The target is an RNase III domain-containing protein from the fungus Lachnellula, and the sequence used here may be a single domain of it: MMVKSKAVVVPEVEKIMNYRCKNPELCWEALQGKQPGKYPEGNKRLAMLGDKTMAHAQLKKWYVSGLNTEAGSQIVSSLGANWHLTMRGKQLGLDRLINPGPAQKGLVSDFLVADTMEALVGAVEMDGATKEELEEVMERLGVL

Its site is mostly helical, with nonpolar side chains set among polar and charged ones. The starting design is a minibinder of 64 residues: MEKLLKEIEKNPSSAFAKLAKAANDPSMSDEDKEKILEALRIFLKRSPSGNAEDILRAVRKILR

A model of the two together, with the target as the first chain:
């Protein structure tokens, strides 16, 4: 049974992303479910940002592809779908690195796994990653 | 998945549309949906300059 401290889980997530956070507090925030104190909504603010970061990157690639707007919409909806984000997050082992918060009694829900995928993208963007670093992270997470 | 591959072989120009529809099909298994999404990512990465036959070959390999 592993203690889920910042000093343990952040390096593990950085290994998964192949990206080292300059501000590890952002990566730590991305791993949080709802809880009293510093993160009352858990990672949801980062997830909101990350959802748009992902869509923007996906649409830039779609624009270059020359595919029509229906295809663009389908790409964004498919790569950002909760089932995909959940499945990929579990394959990456993120579910065992997430802090679900006290109300969840240790349970990491599918929704929280999906939100964490988006929140990690948001965290990497807020950390000041280059365009290339951010795209590489999104590719490793399976969303670009 | 075999049905999807057969449909794509019949009409390769519709491959992207059929893959996108299948990715959103709730009756499709999560494992198959992941393969379909990987195929869509191939189209996304290669379409403006890639050879259409090479793209479809890579897609068919992913879908098995």
């Amino acid at each position: 049974m592993m203690v889920k401290s910042k000093a343990v889980v952040v390096p593990e997530v950085e290994k998964i992303m192949n990206y080292r956070c300059k501000n590890p507090e952002l990566c730590w925030e991305a791993l949080q479910g709802k809880q009293p104190g510093k993160y009352p909504e858990g990672n949801k603010r980062l997830a909101m940002l990350g959802d748009k970061t992902m869509a923007h990157a996906q649409l830039k690639k779609w624009y270059v592809s020359g595919l029509n707007t229906e295809a663009g919409s389908q790409i964004v909806s498919s790569l950002g779908a909760n089932w995909h984000l959940t499945m990929r997050g579990k394959q990456l082992g993120l579910d065992r690195l997430i802090n679900p918060g006290p109300a969840q009694k240790g349970l990491v829900s599918d929704f929280l796994v999906a939100d964490t995928m988006e929140a990690l993208v948001g965290a990497v963007e807020m950390d000041g990653a280059t365009k290339e670093e951010l795209e590489e992270v999104m590719e490793r997470l399976g969303v670009l | 998945m075999e049905k999807l591959l057969k449909e794509i072989e019949k009409n390769p120009s519709s491959a992207f549309a059929k893959l996108a529809k299948a990715a959103n099909d709730p009756s499709m298994s999560d494992e198959d949906k992941e393969k379909i999404l990987e195929a869509l990512r191939i189209f996304l990465k290669r379409s403006p300059s890639g050879n259409a036959e090479d793209i479809l070959r890579a897609v068919r390999k992913i879908l098995r």

All structures and binding outcomes described here come from computation, not from measurement.

At the start, binder helix 2 lies against target Leu67, Ala71, Gln74 and Ile75. Binder helix 3 runs from target Trp83, His84, Met87 and Arg88, past Leu79, to Lys61. Each step makes one or two changes to the template, meaning the best binder design so far.

Problem 1. The first step is Asp32Glu, in helix 3. What does a longer acidic side chain do?

Solution. The change is predicted to be neutral and is not kept. Neither residue makes steady contact with the target, so the extra methylene appears to have nothing to act on.

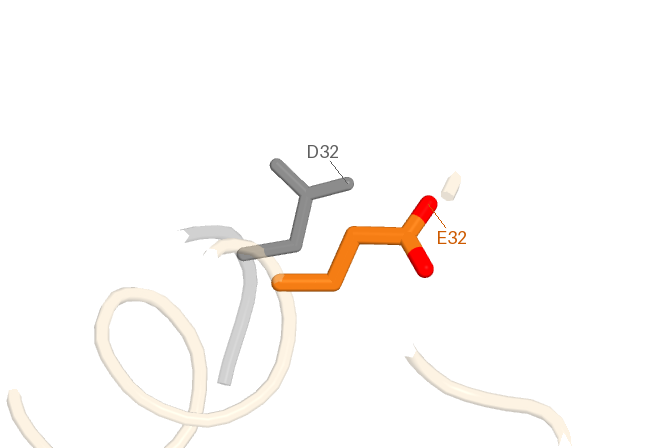
Asp32Glu, with the old side chain gray and the new one orange; target residues, blue in these close-ups, are too distant to be drawn here. The close-ups each come from a single predicted structure, whose polar contacts are dashed; the text goes by what most predictions agree on, which may be fewer bonds.

Problem 2. Phe16Met replaces a ring in helix 2 with a flexible chain. How does the design fare?

Solution. Predicted affinity is higher, and this design becomes the template. Phe16 rests against target Leu67, Ala71 and Ile75, whereas Met16 meets Ser65 and Leu67. Binder Ala17 and Ala20 gain contact with target Leu67 and Ile75 respectively, and binder Asn24 gains a hydrogen bond to the target's Gln74 backbone. The slimmer side chain may let helix 2 settle more snugly, outweighing the contacts that binder Asp30 and Leu44 lose with target Met87 and Trp62.

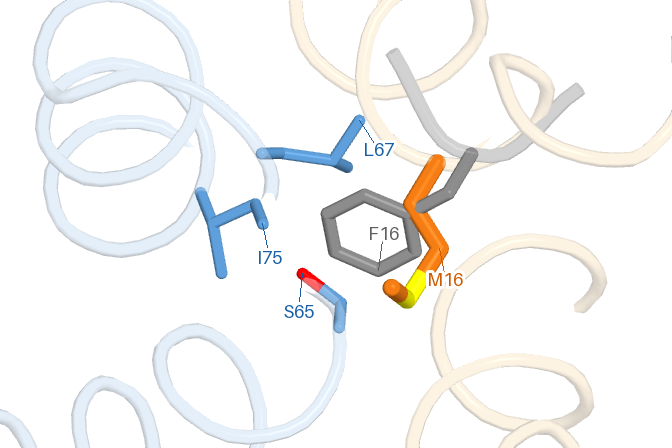
Phe16Met near target Ser65, Leu67 and Ile75, with the old binder laid onto the new pose.

Problem 3. What follows when Asn24Lys adds a positive charge to helix 2?

Solution. Predicted affinity is about the same, so the template stands. Asn24 hydrogen-bonds to target Ser77 and the Gln74 backbone and touches Ser78. Lysine engages the same three residues, which may explain the tolerance. Elsewhere, gains such as binder Ser13 reaching target Asn68 seem to balance losses such as the bond from binder Glu34 to target His84.

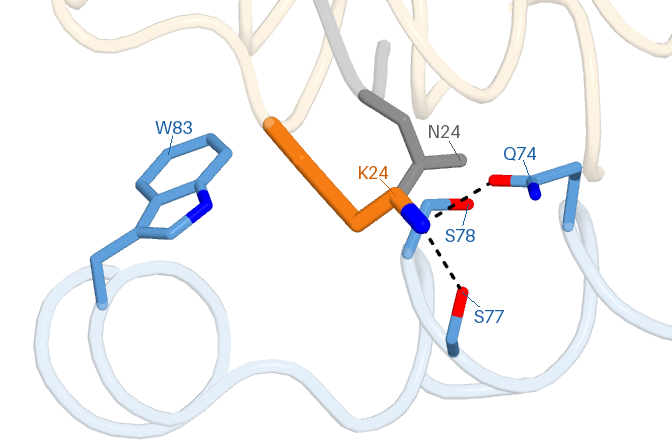
Asn24Lys beside target Gln74, Ser77, Ser78 and Trp83.

Problem 4. This step pairs Ala20Ser in helix 2 with Lys33Phe in helix 3. What is their joint effect?

Solution. The predicted effect is strongly negative, and both are dropped. In the template, Ala20 sits against target Gln74 and Ile75, and binder Lys33 lies along target Trp83. The variant cannot be placed reliably on the target, and this step alone cannot separate the added hydroxyl from the added ring.

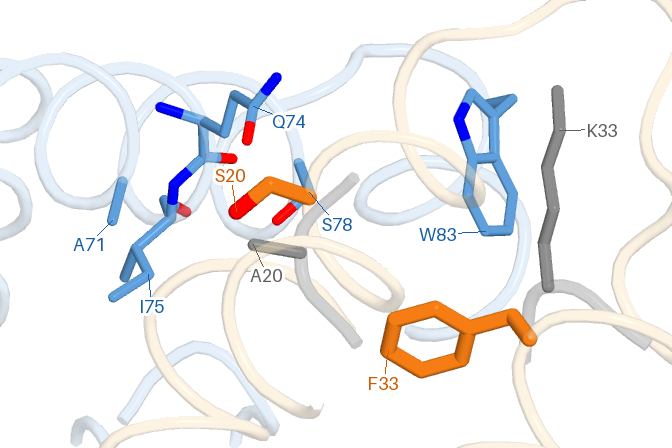
Ala20Ser and Lys33Phe, overlaid on the earlier pose, with target Gln74, Ile75 and Trp83.

Problem 5. How does helix 3 respond to Glu34Gln together with Leu37Tyr?

Solution. The design is far less likely to bind, by the model, and is set aside with no dependable placement. Glu34 hydrogen-bonds to target His84, while binder Leu37 nestles among target Ser78, Leu79, Trp83 and His84. Tyrosine may crowd that space, though losing the charge at 34 could also matter.

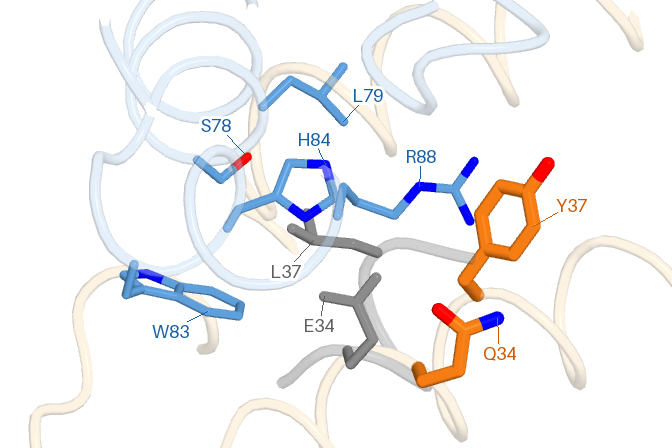
Glu34Gln and Leu37Tyr, overlaid on the earlier pose, with target Leu79, Trp83, His84 and Arg88.

Problem 6. Ala20Glu puts an acid in helix 2. What happens?

Solution. Predicted affinity is much lower, and alanine stays. Its methyl group fits against target Gln74 and Ile75, where a longer, charged side chain probably lacks both room and water. No convincing complex emerges.

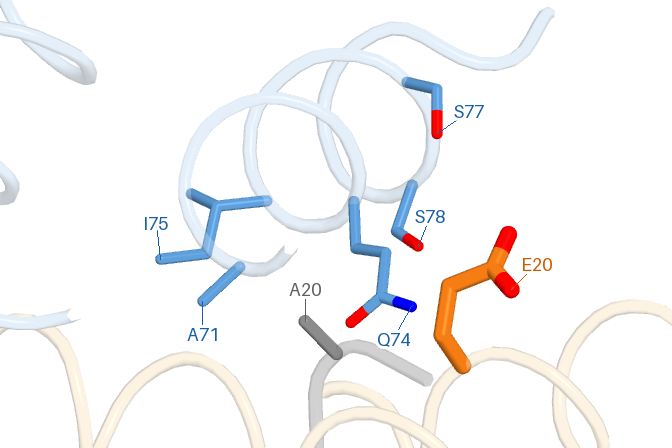
Ala20Glu among target Ala71, Gln74, Ile75 and Ser78.

Problem 7. What comes of reversing a charge in helix 3 with Lys33Asp?

Solution. It is predicted to be highly deleterious and is discarded, the binder's position becoming uncertain. Lysine can lay its long chain and positive tip against the ring of target Trp83, an arrangement that a short, negative aspartate is unlikely to reproduce.

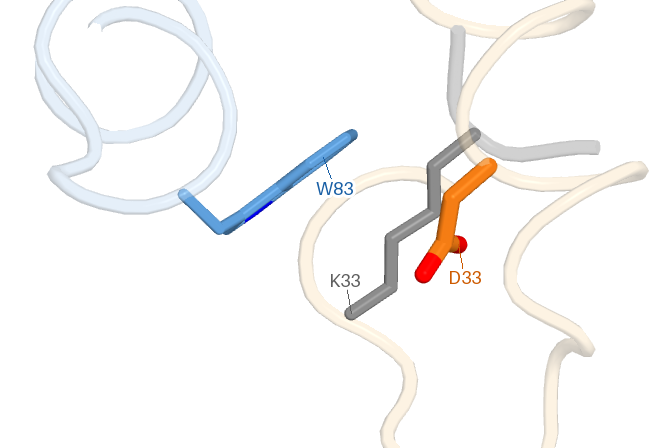
Lys33Asp next to target Trp83.

Problem 8. Asn24Trp brings an aromatic side chain to helix 2. How does it compare?

Solution. The predicted effect is sharply negative, with no trustworthy bound structure, so Asn24 remains. Asparagine and lysine both hydrogen-bond to target Gln74 and Ser77. A rigid, bulky indole probably cannot adapt to this polar patch as they do.

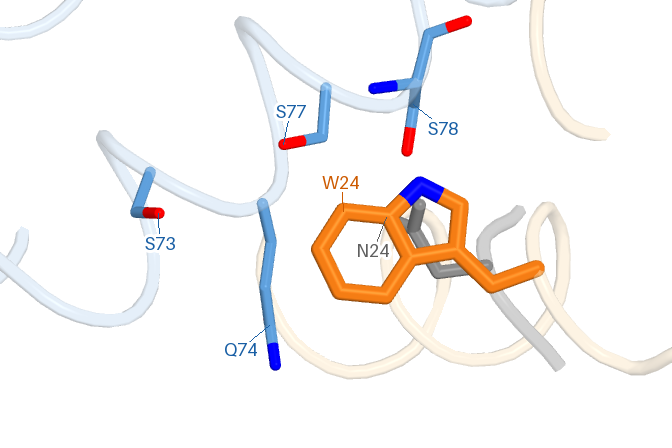
Asn24Trp with target Ser73, Gln74, Ser77 and Ser78.

Problem 9. What does Lys33Phe do on its own?

Solution. By the model, this variant is much less likely to bind, and it is rejected. A phenyl ring could in principle stack on target Trp83, yet no reliable complex forms. Since aspartate also fails, the position may need lysine's positive charge and flexible reach. This change suffices to explain step 4, leaving Ala20Ser unjudged.

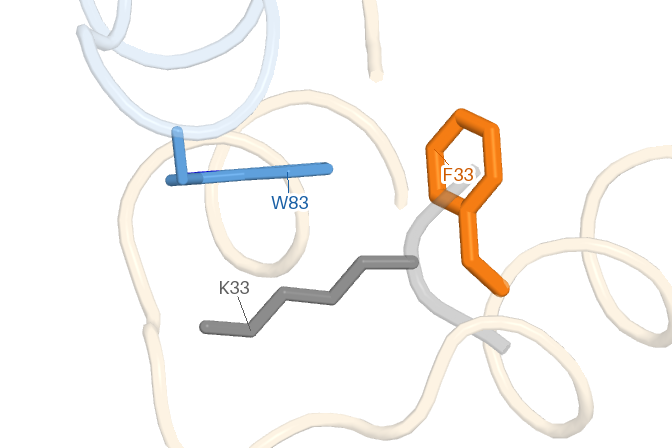
Lys33Phe, overlaid on the earlier pose, beside target Trp83.

Problem 10. Leu37Phe enlarges a nonpolar residue in helix 3. What is the result?

Solution. Predicted affinity is lower, and leucine is retained. Phenylalanine keeps contact with target Ser78 and His84 and reaches Met87, but gives up Leu79 and Trp83. Binder Asn24 also loses its bond to the target's Gln74 backbone, suggesting that the ring fits less well and shifts the neighboring helix.

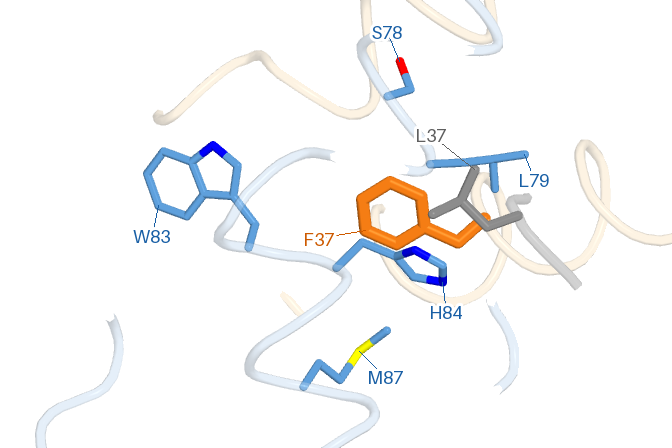
Leu37Phe among target Ser78, Leu79, Trp83, His84 and Met87.

Problem 11. How do Ala20Lys and Ala23Ile, both in helix 2, affect the design?

Solution. Together they are predicted to be severely deleterious, and neither is kept. Ala20 abuts target Gln74 and Ile75, while binder Ala23 only grazes target Ser78 and Trp83. The variant has no clear docking position. Crowding at 20 would agree with Ala20Glu, but isoleucine may contribute.

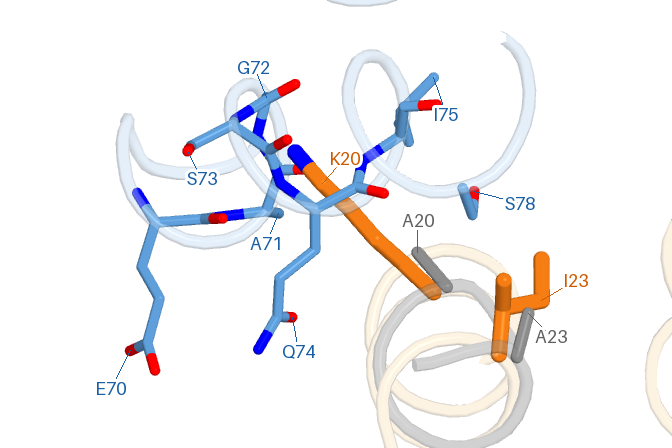
Ala20Lys and Ala23Ile, overlaid on the earlier pose, with target Ala71, Gln74, Ile75 and Ser78.

Problem 12. Leu40Asn places an amide in helix 3. What is its effect?

Solution. The predicted effect is large and negative, so the template holds. Leu40 covers target Ile75 and Leu79, whereas the variant finds no assured fit. Asparagine is similar in size, so the likely cost is putting a polar group against a hydrophobic surface.

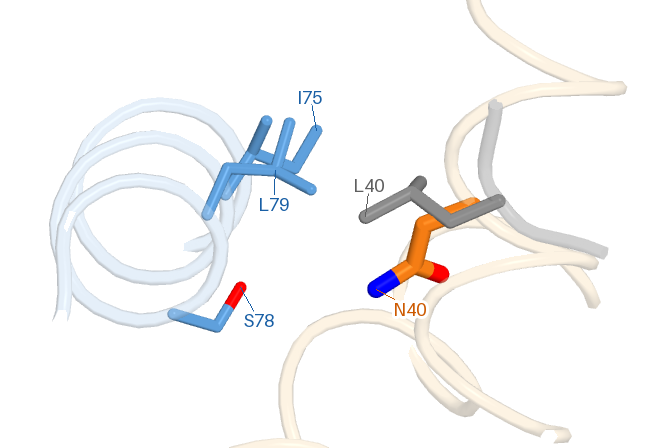
Leu40Asn facing target Ile75, Ser78 and Leu79.

Problem 13. What happens with Lys21Tyr, in helix 2?

Solution. Predicted affinity is far lower, and the change is abandoned. Lys21 leans on target Gln74, and with tyrosine the bound arrangement is unresolved. That modest contact does not explain so large a loss.

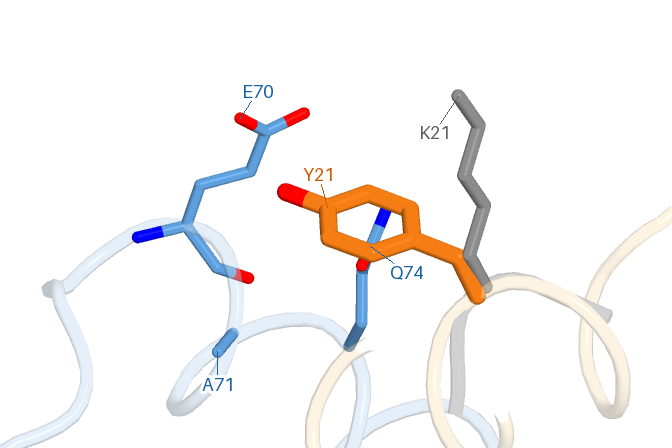
Lys21Tyr, overlaid on the earlier pose, near target Glu70, Ala71 and Gln74.

Problem 14. Glu34Met and Leu44Met put methionines toward opposite ends of helix 3. How does the pair fare?

Solution. The design is far more likely to bind, by the model, and becomes the template. Where Glu34 hydrogen-bonds to target His84, Met34 spreads across Trp83, His84, Met87 and Arg88. Where binder Leu44 touches target Lys61, Met44 also reaches Gln58, Ile75 and Leu79. Binder Asp30 regains target Met87, while binder Met16 loses target Leu67. Flexible nonpolar chains seem to mold to both patches, but this step cannot divide the credit.

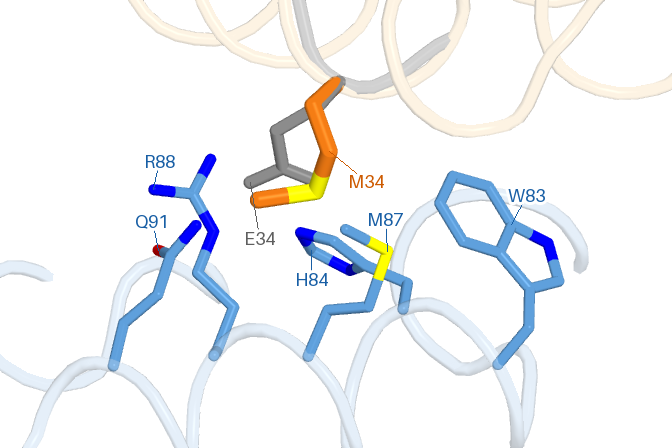
Glu34Met with target Trp83, His84, Met87 and Arg88.

Problem 15. What results from Met16Arg in helix 2 combined with Arg41Ser in helix 3?

Solution. The pair is predicted to be strongly deleterious and is dropped, yielding no credible complex. Met16 touches target Ser65. Binder Arg41 lies against target Leu79, Gly142 and Leu144 and hydrogen-bonds to the backbone of Glu139 and Leu144. Serine is probably too short to do this, although either change could be responsible.

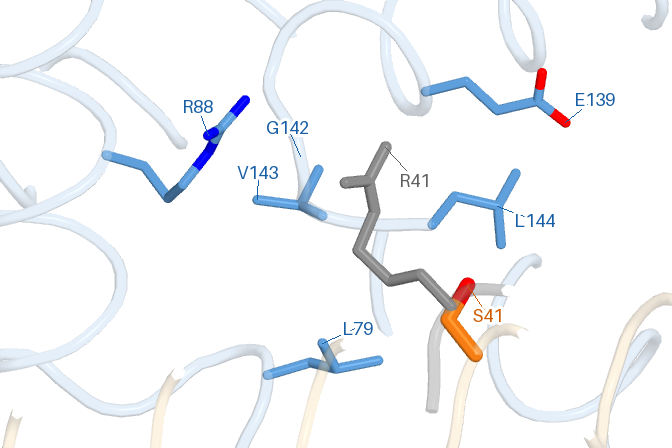
Arg41Ser near target Leu79, Glu139, Gly142 and Leu144.

Problem 16. Met44Leu restores the original leucine while Met34 stays. What does this reveal?

Solution. Predicted affinity is much lower, so Met44 is kept. Leucine holds on to target Lys61 and Ile75 but misses Gln58 and Leu79, and binder Asn24 loses its bond to the target's Gln74 backbone. This isolates Met44 as important, probably for its longer, unbranched reach. The separate worth of Met34 remains uncertain.

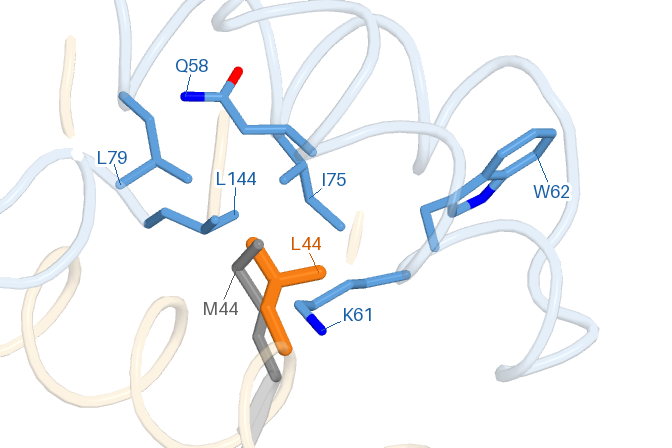
Met44Leu among target Gln58, Lys61, Ile75 and Leu79.

Problem 17. How does the design respond to Asn24Lys with Arg41Met?

Solution. The predicted effect is heavily negative, and the template is unchanged. Lys24 still hydrogen-bonds to target Gln74 and Ser77. Binder Met41 contacts target Leu79, Gly142, Val143 and Leu144, but cannot make arginine's backbone hydrogen bonds. Because Asn24Lys is neutral on the earlier template, those lost bonds are the likelier cause, apparently outweighing any relief of repulsion from target Arg88.

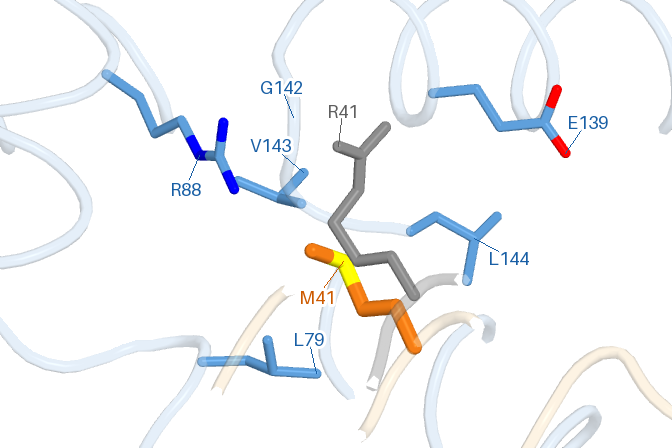
Arg41Met with target Leu79, Arg88, Glu139 and Leu144.

Problem 18. What if Ala20Thr accompanies Arg41Ser?

Solution. The model makes this design far less likely to bind, and it is not adopted. Its placement is doubtful. Branched threonine may crowd target Gln74 and Ile75, and serine probably cannot reach the backbone of target Glu139 and Leu144, but the effects cannot be separated.

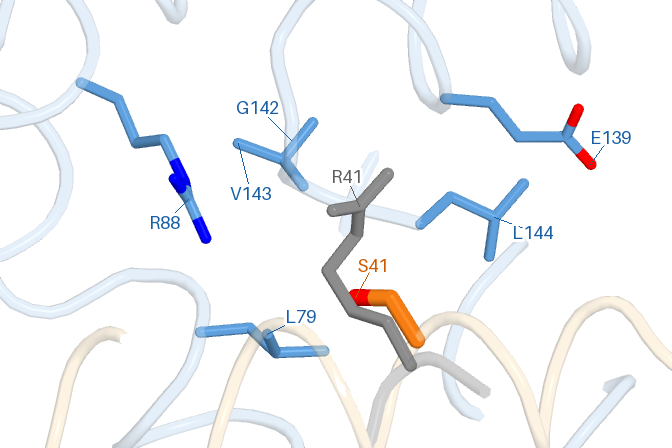
Arg41Ser beside target Arg88, Glu139, Val143 and Leu144.

Problem 19. Lys21His and Arg41Tyr put rings in helices 2 and 3. What is the outcome?

Solution. Predicted affinity is far lower, with no well-defined complex, and both changes are discarded. Lys21 only brushes target Gln74 in this template, so suspicion falls on losing Arg41's bonds to the target backbone. Still, Lys21Tyr warns that position 21 can matter too.

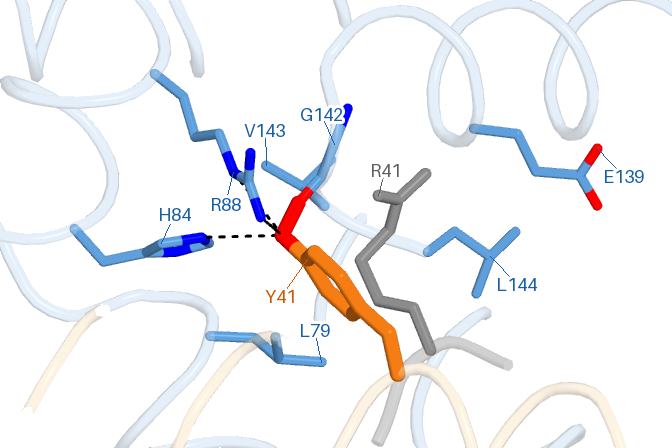
Arg41Tyr near target Leu79, His84, Arg88, Glu139 and Leu144.

The best design comes from step 14. It carries Phe16Met, Glu34Met and Leu44Met, and has a confidently modelled interface and far higher predicted affinity than the start: MEKLLKEIEKNPSSAMAKLAKAANDPSMSDEDKMKILEALRIFMKRSPSGNAEDILRAVRKILR

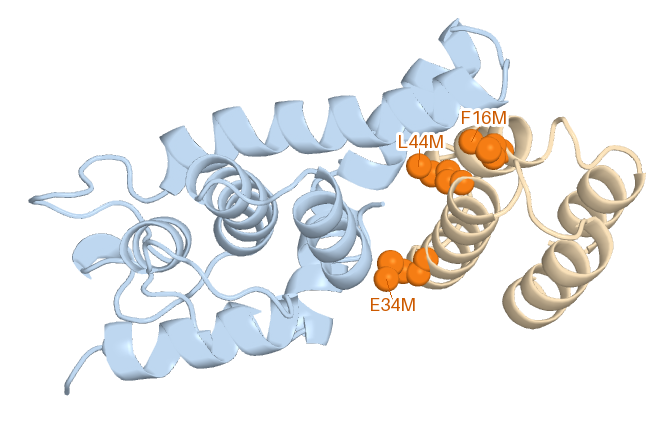
The whole final complex, with the target pale blue, the binder pale orange and the side chains that differ from the start as orange spheres.

The predictions favor a binder whose helix 3 presents nonpolar, nonaromatic side chains: Leu37 against target Leu79 and Trp83, Leu40 over target Ile75 and Leu79, and Met44 reaching from that patch to target Gln58 and Lys61. Binder Met34 fits by target His84 and Met87, though its benefit is seen only alongside Met44. Among charged residues, they favor binder Lys33 on target Trp83 and, judging from paired changes, binder Arg41 bonded to the target backbone. Binder Glu38 and Lys45 form salt bridges with target Arg88 and Glu139, whose value is untested.

On binder helix 2, the predictions favor methionine over phenylalanine at 16, a small alanine at 20, lysine at 21, and a hydrogen-bonding asparagine or lysine at 24. They argue against aromatic rings at 21, 24, 33 and 37, long charged side chains at 20, an acid at 33, a polar residue at 40, and a return to leucine at 44.